Student: The target is mitochondrial cytochrome c oxidase subunit 12 from Neurospora crassa: MSDDERVTKPFKFVTGVDARFPNVNQTKHCWQNYVDYHKCILAKGEDFAPCRQFWLAYRSLCPSGWYQRWDEQREAGNFPVKLE

The starting design is a 91-residue minibinder: SEEEEIIIRKMLELLKENEKVLERLLRIILSRKAEIHGDSEEESEEKIKEHIEMIKEGDIFAVRIIVYPFKFFLGGSIEENYELVKELVAQ

Folding the sequences together gives this model.
């Protein structure tokens, strides 16, 4: 069995879907990490290394179009959650 | 767990030293995610580069992001996925 077959063979769904965390929970985790990232950098500064965990998590869990739209909402001042 | 943390740290050291293997695995995982998410190829490439940089900096959290998708995408335990990484590194 080739290494590529071994790595890819079992999975039609390649998201981090966990049986204990259904699709709704993946979307909630995506959103929560996005919000937590921006709260973190506003409170601690963009250079505060522990915020990076939230940034990487949301970039891994979220479709790019979602956080690009959320970025636009934040820049326009109409983001639905208070970030402080 | 403590045992999982030890394995994750060992995997981090292997991937940091073997960027070609790291990139190959990330391309497989993140390309699958991009298909589901509707990401463009450019967006997927950006995410791949971001994950590589985090791993090279030694960020254990970035390895966990790779390891847990391996668990769910490949069906293996952390231990089984570590053995796979070792095999890929050995070529």
């Amino acid at each position: 069995m080739s290494d590529d077959e071994r790595v890819t063979k079992p999975f039609k769904f390649v998201t981090g879907v966990d049986a204990r965390f259904p699709n709704v929970n993946q979307t909630k985790h995506c959103w929560q990490n996005y919000v937590d990232y921006h709260k973190c950098i506003l409170a601690k500064g963009e250079d505060f290394a522990p915020c990076r965990q939230f940034w990487l998590a949301y970039r891994s869990l979220c479709p790019s179009g979602w956080y690009q739209r959320w970025d636009e909402q934040r820049e326009a001042g109409n983001f639905p959650v208070k970030l402080e | 767990s403590e045992e999982e943390e030890i394995i994750i740290r060992k995997m981090l050291e292997l991937l940091k030293e073997n960027e070609k293997v790291l990139e190959r695995l990330l391309r497989i995982i993140l390309s699958r995610k991009a298909e589901i998410h509707g990401d463009s190829e450019e967006e997927s490439e950006e995410k791949i580069k971001e994950h590589i940089e985090m791993i090279k900096e030694g960020d254990i959290f970035a390895v966990r992001i790779i390891v847990y998708p391996f668990k769910f995408f490949l069906g293996g335990s952390i231990e089984e996925n570590y053995e796979l990484v070792k095999e890929l590194v050995a070529q």

What does the site look like?

Tutor: It is mostly helical, running from the target's Arg52 to Gln68, with Gln26 alongside and a loop at Cys62 and Pro63. Hydrophobic residues such as Trp55, Leu56 and Leu61 lie among polar and charged ones such as Arg59 and Ser60. All structures and outcomes here are computed, with no experiment behind them. The starting design has no reliably predicted pose.

Student: What happens if the binder swaps histidine 37 to threonine?

Tutor: That is predicted to weaken binding. The position is in helix 2, but neither version is placed confidently enough for contacts to explain why.

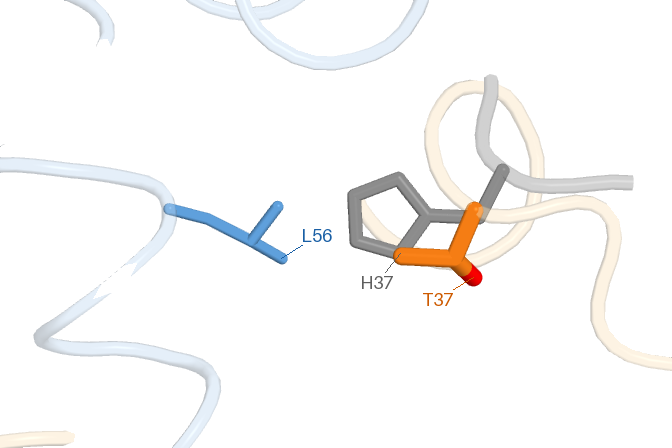
Histidine 37 to threonine, with the old side chain in gray, the new one in orange and the target's Leu56 in blue. Throughout, dashed lines are the polar contacts of just the one model drawn; the discussion ignores those that don't recur across predictions.

Student: And histidine 51 to valine, in helix 3?

Tutor: The swap is predicted to be damaging. A polar ring becomes a small hydrophobic branch, and the pose remains uncertain.

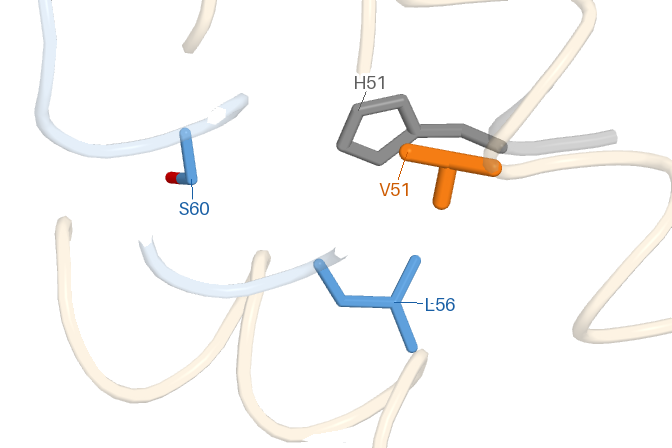
Histidine 51 to valine, with the target's Leu56 and Ser60.

Student: How about isoleucine 36 to leucine?

Tutor: Weaker binding is predicted here too. This only moves a side-chain branch in helix 2, and there are no dependable contacts to interpret.

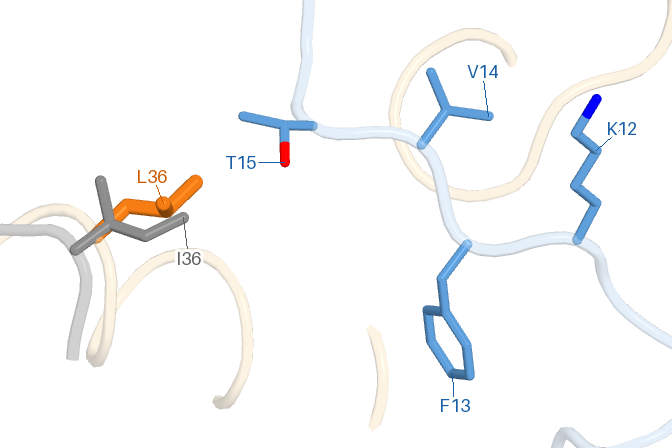
Isoleucine 36 to leucine, with target residues Lys12 through Thr15.

Student: What about leucine 25 to tryptophan, glutamate 43 to histidine and phenylalanine 73 to tyrosine together?

Tutor: The combination is predicted to be damaging. It alters helices 2, 3 and 4 without settling the pose, and no single swap can be blamed.

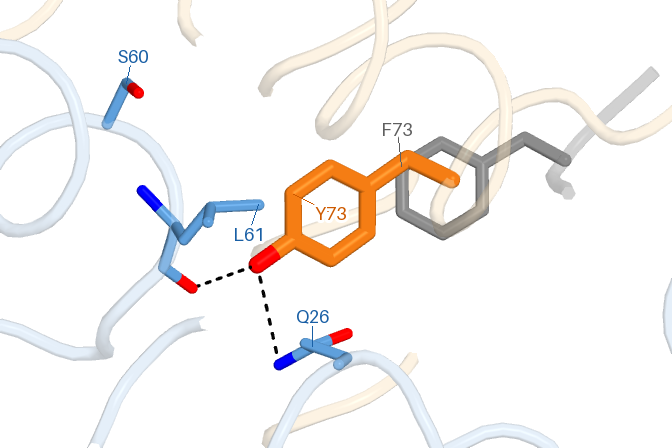
Phenylalanine 73 to tyrosine, with the target's Gln26, Ser60 and Leu61.

Student: And phenylalanine 73 to asparagine alone?

Tutor: It is predicted to weaken binding. Helix 4 trades an aromatic ring for a small amide, again without a trustworthy pose. The start remains the working design.

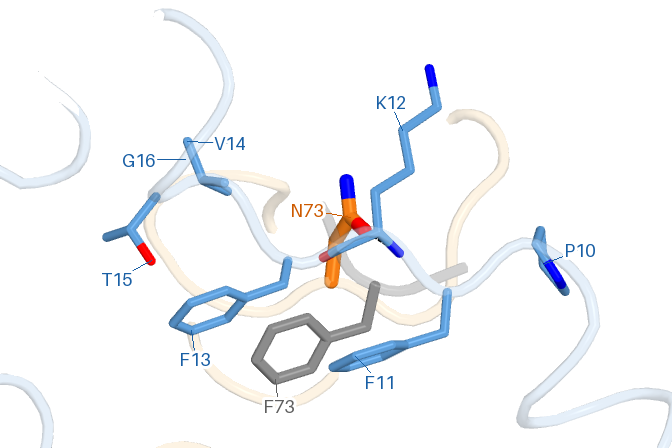
Phenylalanine 73 to asparagine, with target residues Pro10 through Gly16.

Student: What does the mutant combining histidine 51 to valine, proline 69 to methionine and phenylalanine 72 to lysine do?

Tutor: It is predicted to strengthen binding greatly, and becomes the working design. There is now a credible pose: the binder's Val51 rests on the target's Leu56, while Met69 and Lys72 in helix 4 meet the target's Ser60 and Gln26, respectively.

Valine suits a leucine neighbour, and removing proline may regularize the helix, since proline lacks the amide hydrogen used in helical hydrogen bonds. Still, no one swap gets the credit. Val51 alone is predicted to be damaging, so either its effect depends on its companions or they outweigh it.

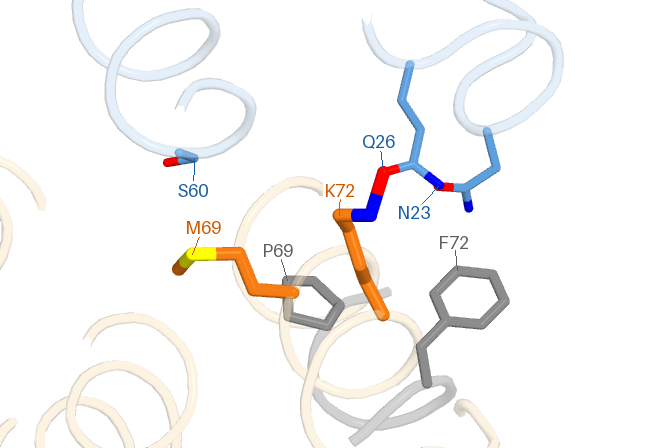
Phenylalanine 72 to lysine and proline 69 to methionine, with the target's Asn23, Gln26 and Ser60.

Student: From there, what about tyrosine 68 to lysine?

Tutor: This swap is predicted to be advantageous, and it is carried forward. Both side chains reach from helix 4 to the target's Leu61; lysine can do so because its charge sits at the end of a hydrocarbon stem. Elsewhere, the binder's His37 gains contact with the target's Cys62, and the binder's Phe73 with Leu61. Losing the bulky ring may let the surrounding surfaces fit more closely.

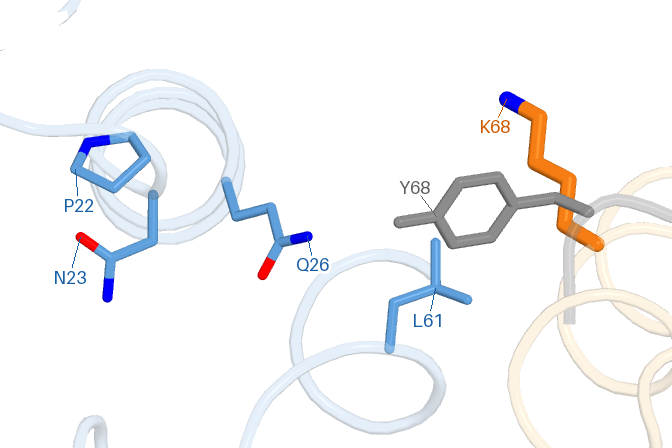
Tyrosine 68 to lysine, with the target's Pro22, Asn23, Gln26 and Leu61.

Student: How does glutamate 50 to phenylalanine fare?

Tutor: Predicted binding is essentially unchanged, so the working design keeps glutamate. Glu50, in helix 3, lies against the target's Trp55, and the ring reaches Arg52 as well. The binder's Glu53 gains a salt bridge to that arginine, and its Ile60 and Phe61 meet the target's Met1. However, the binder's Met54 and Asp59 let go of Arg52, and its Phe73 leaves the target's Leu61. Gains and losses plausibly cancel.

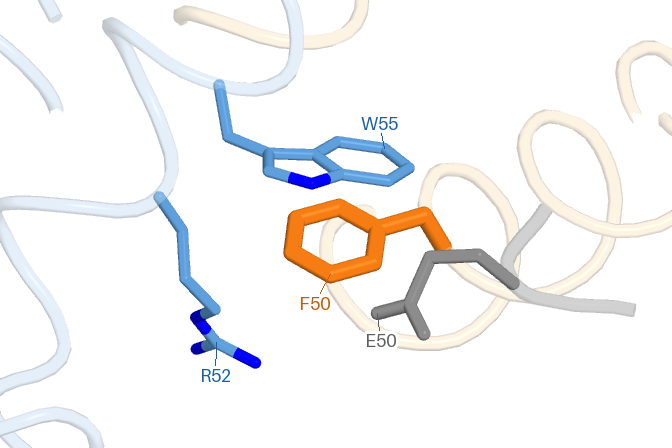
Glutamate 50 to phenylalanine, with the target's Arg52 and Trp55.

Student: And lysine 47 to isoleucine?

Tutor: It is predicted to strengthen binding slightly, and joins the working design. Lys47, in helix 3, lies along the target's Arg59 and hydrogen-bonds to its backbone. Isoleucine keeps the packing but loses that bond, while the binder's Lys33 picks up a bond to the same residue's backbone. The small benefit may come from removing a positive charge beside arginine while keeping its backbone partnered.

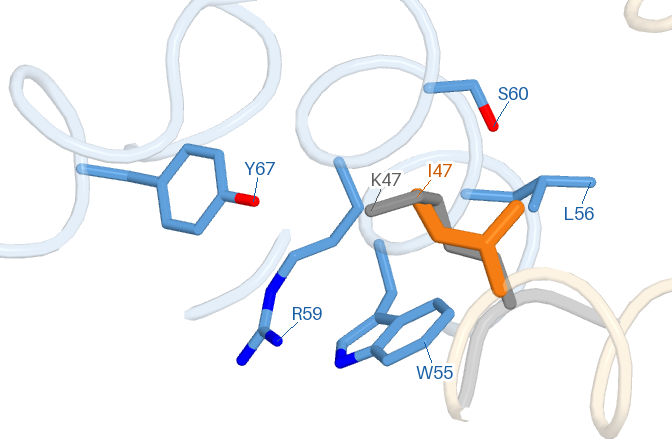
Lysine 47 to isoleucine, with the target's Trp55, Leu56, Arg59, Ser60 and Tyr67.

Student: What about histidine 37 to tyrosine?

Tutor: That is predicted to be tolerated, with no clear gain, and is not kept. Like histidine, tyrosine covers the target's Cys62 and Pro63, and it adds packing and a backbone hydrogen bond at Ala19. The binder's Arg32 reaches the target's Thr8 and Lys9 but approaches the like-charged Arg20, and the binder's Glu43 loses its hydrogen bond to the target's Gln68. Either ring seems to suit this target loop.

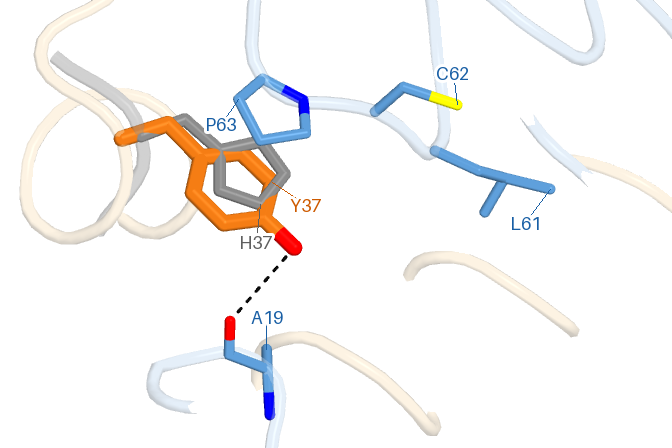
Histidine 37 to tyrosine, with the target's Ala19, Leu61, Cys62 and Pro63.

Student: And glutamate 50 to tryptophan?

Tutor: Predicted binding stays level, and Glu50 stays too. Like phenylalanine, tryptophan touches the target's Arg52 in addition to Trp55. The binder's Phe61 and Arg64 gain contacts near the target's N-terminus, while the binder's Glu43 parts from the target's Ser64 and Gln68. Extra aromatic surface here appears to buy nothing overall.

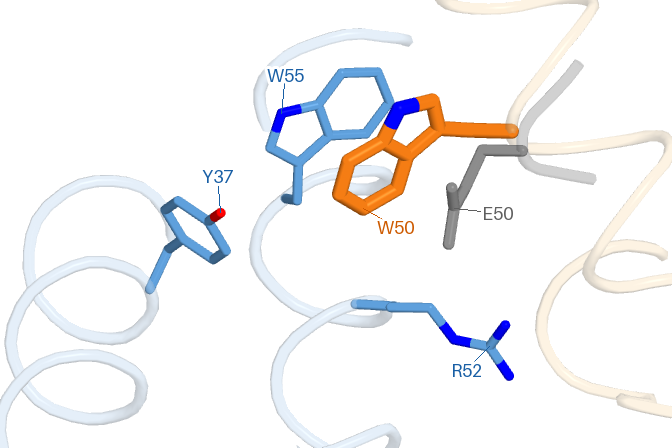
Glutamate 50 to tryptophan, with the target's Tyr37, Arg52 and Trp55.

Student: What happens with isoleucine 47 to serine, methionine 69 to leucine and lysine 71 to glutamine?

Tutor: This mutant is predicted to weaken binding severely, and it can no longer be placed with confidence. In the working design, Ile47 and Met69 rest on the target's Arg59 and Ser60, while Lys71 has no consistent partner. Serine offers less packing surface and leucine has a different shape from methionine, so either might disturb the fit, but the swaps cannot be separated.

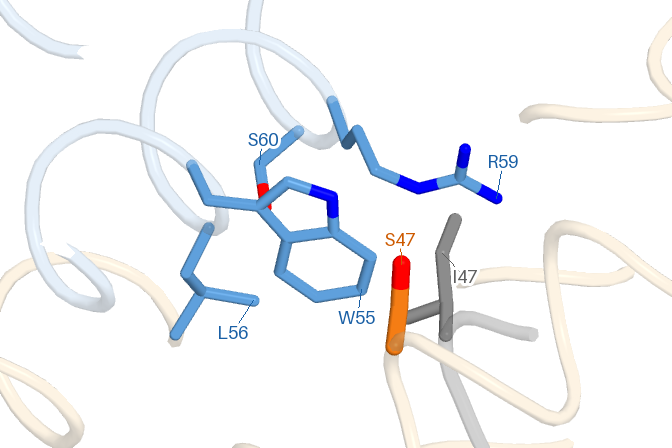
Isoleucine 47 to serine, with the target's Trp55, Leu56, Arg59 and Ser60.

Student: And glutamate 50 to tryptophan with lysine 71 to threonine and phenylalanine 73 to threonine?

Tutor: Together they are predicted to be highly damaging, leaving no reliable pose. Trp50 alone appears neutral, so suspicion falls on the threonines or on the combination. Thr73 removes the ring that lies on the target's Leu61, and threonine, which branches next to the backbone, generally suits helices poorly. Both explanations are inferences.

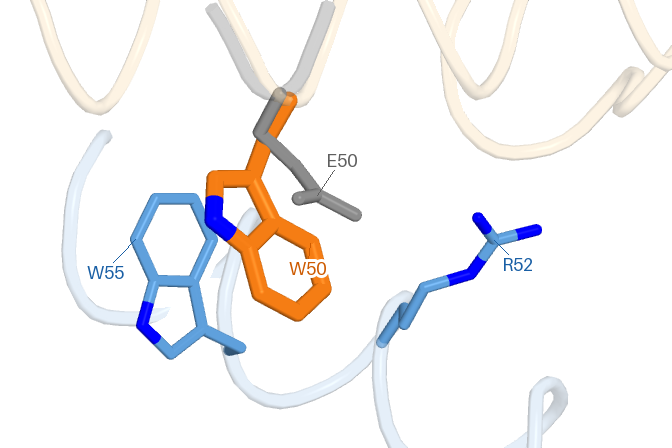
Glutamate 50 to tryptophan in the combined mutant, with the target's Arg52 and Trp55.

Student: What does phenylalanine 73 to tyrosine do by itself?

Tutor: It is predicted to be tolerated, without improving on the working design. Packing against the target's Leu61 gives way to hydrogen bonds with the backbone of Ser60 and Leu61. The binder's Ile36 also engages the target's Ala19 and Arg20, but the binder's His37 and Glu43 lose their links to the target's Cys62 and Gln68, respectively. It looks like an even trade.

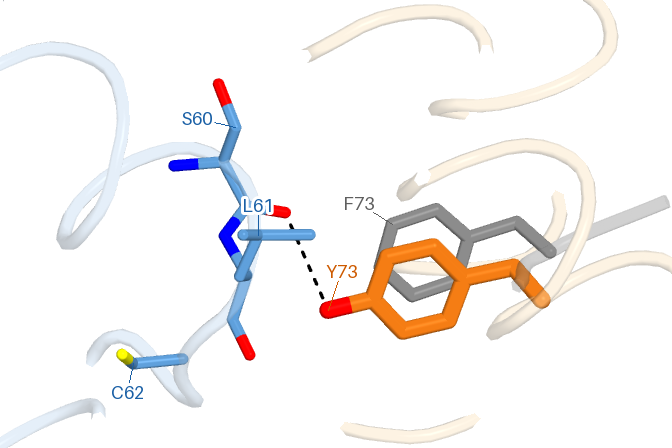
Phenylalanine 73 to tyrosine, with the target's Ser60, Leu61 and Cys62.

Student: How about methionine 69 to glutamate?

Tutor: Binding is predicted to weaken sharply, so methionine stays. Met69 sits against the target's Ser60, whereas the mutant has no dependable pose. This swap isolates the position, and a likely explanation is the cost of burying a charge where a nonpolar side chain fits.

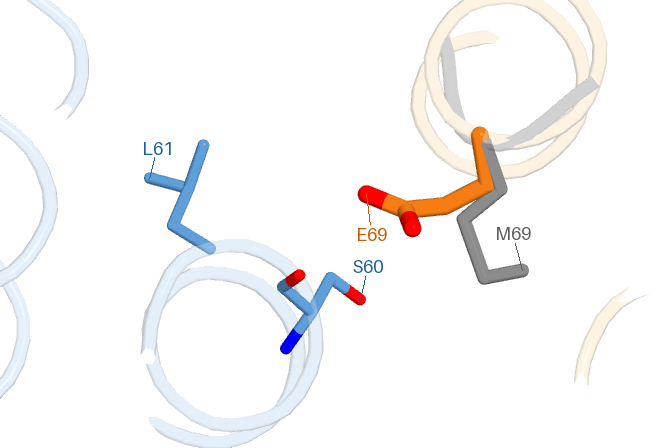
Methionine 69 to glutamate, with the target's Ser60 and Leu61.

Student: And alanine 62 to isoleucine?

Tutor: That is predicted to be damaging, and is dropped. Either residue, in helix 4, only grazes the target's Leu56. The binder's Lys68 gains salt bridges to the target's Asp4 and Glu5, but the binder's His37 and Glu43 lose contacts with the target's Cys62, Ser64 and Gln68. The added bulk may shift the binder without improving local packing.

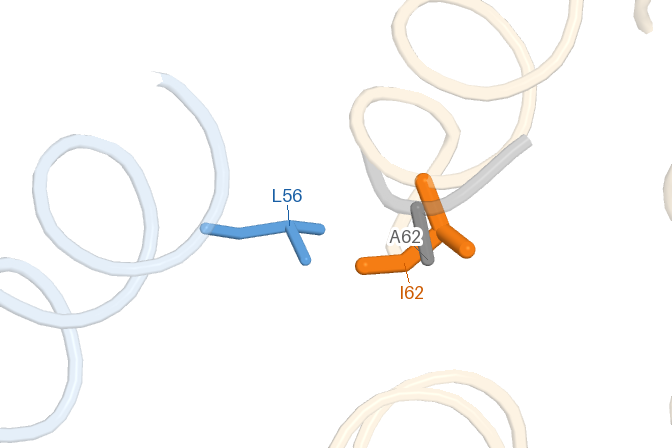
Alanine 62 to isoleucine, with the target's Leu56.

Student: What about lysine 72 to methionine?

Tutor: The swap is predicted to be neutral, and lysine is retained. In the working design, Lys72 only brushes the target's Gln26 and Leu61, whereas methionine settles against the target's Met1 and Leu61. The binder's Arg64 forms a salt bridge with the target's Glu5, and the binder's Lys68 meets the target's Asp3. Perhaps offsetting this, the binder's own Glu5 nears the target's like-charged Glu5, and the binder's Glu43 loses its bond to the target's Gln68.

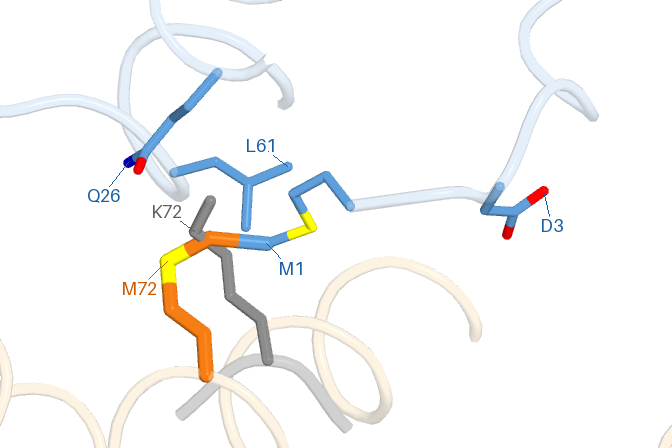
Lysine 72 to methionine, with the target's Met1, Asp3, Gln26 and Leu61.

Student: Which design comes out best overall?

Tutor: The one carrying lysine 47 to isoleucine, histidine 51 to valine, tyrosine 68 to lysine, proline 69 to methionine and phenylalanine 72 to lysine. It has a confidently modelled interface and far stronger predicted binding than the start.

Its sequence is: SEEEEIIIRKMLELLKENEKVLERLLRIILSRKAEIHGDSEEESEEIIKEVIEMIKEGDIFAVRIIVKMFKKFLGGSIEENYELVKELVAQ

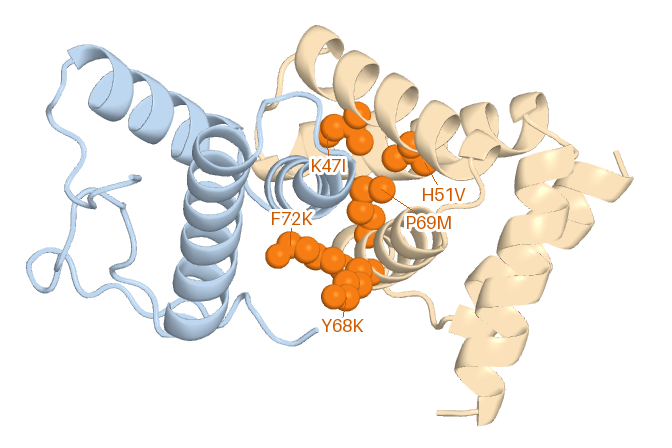
The whole complex, with the target in pale blue, the binder in pale orange and side chains that differ from the start as orange spheres.

Student: So what does this target want from a binder?

Tutor: The predictions favor a largely nonpolar centre built from helices 3 and 4. The binder's Val51, Met54 and Ile65 gather around the target's Leu56. The binder's Ile47 and Met69 cover the target's Arg59 and Ser60, and the binder's Lys68 and Phe73 lie against the target's Leu61.

Around that centre, they favor matching charges and hydrogen bonds. The binder's acidic Glu43 and Glu46 pair with the target's Arg59, as Glu57 and Asp59 do with the target's Arg52. The binder's Lys33 bonds to the target's backbone at Arg59 and Cys62, Asp39 to the target's Ser64, and Glu43 to the target's Tyr67 and Gln68.

Among the binder side chains compared, the predictions prefer methionine at 69, lysine at 68, a small residue at 62 and, slightly, isoleucine at 47. Rings seem to suit 37 and 73, while 50 and 72 allow some variety. They argue against a negative charge at 69, extra bulk at 62, and probably proline at 69 or a small polar residue at 73. Nor do they reward reaching for the target's N-terminal region at the expense of contacts in the main site.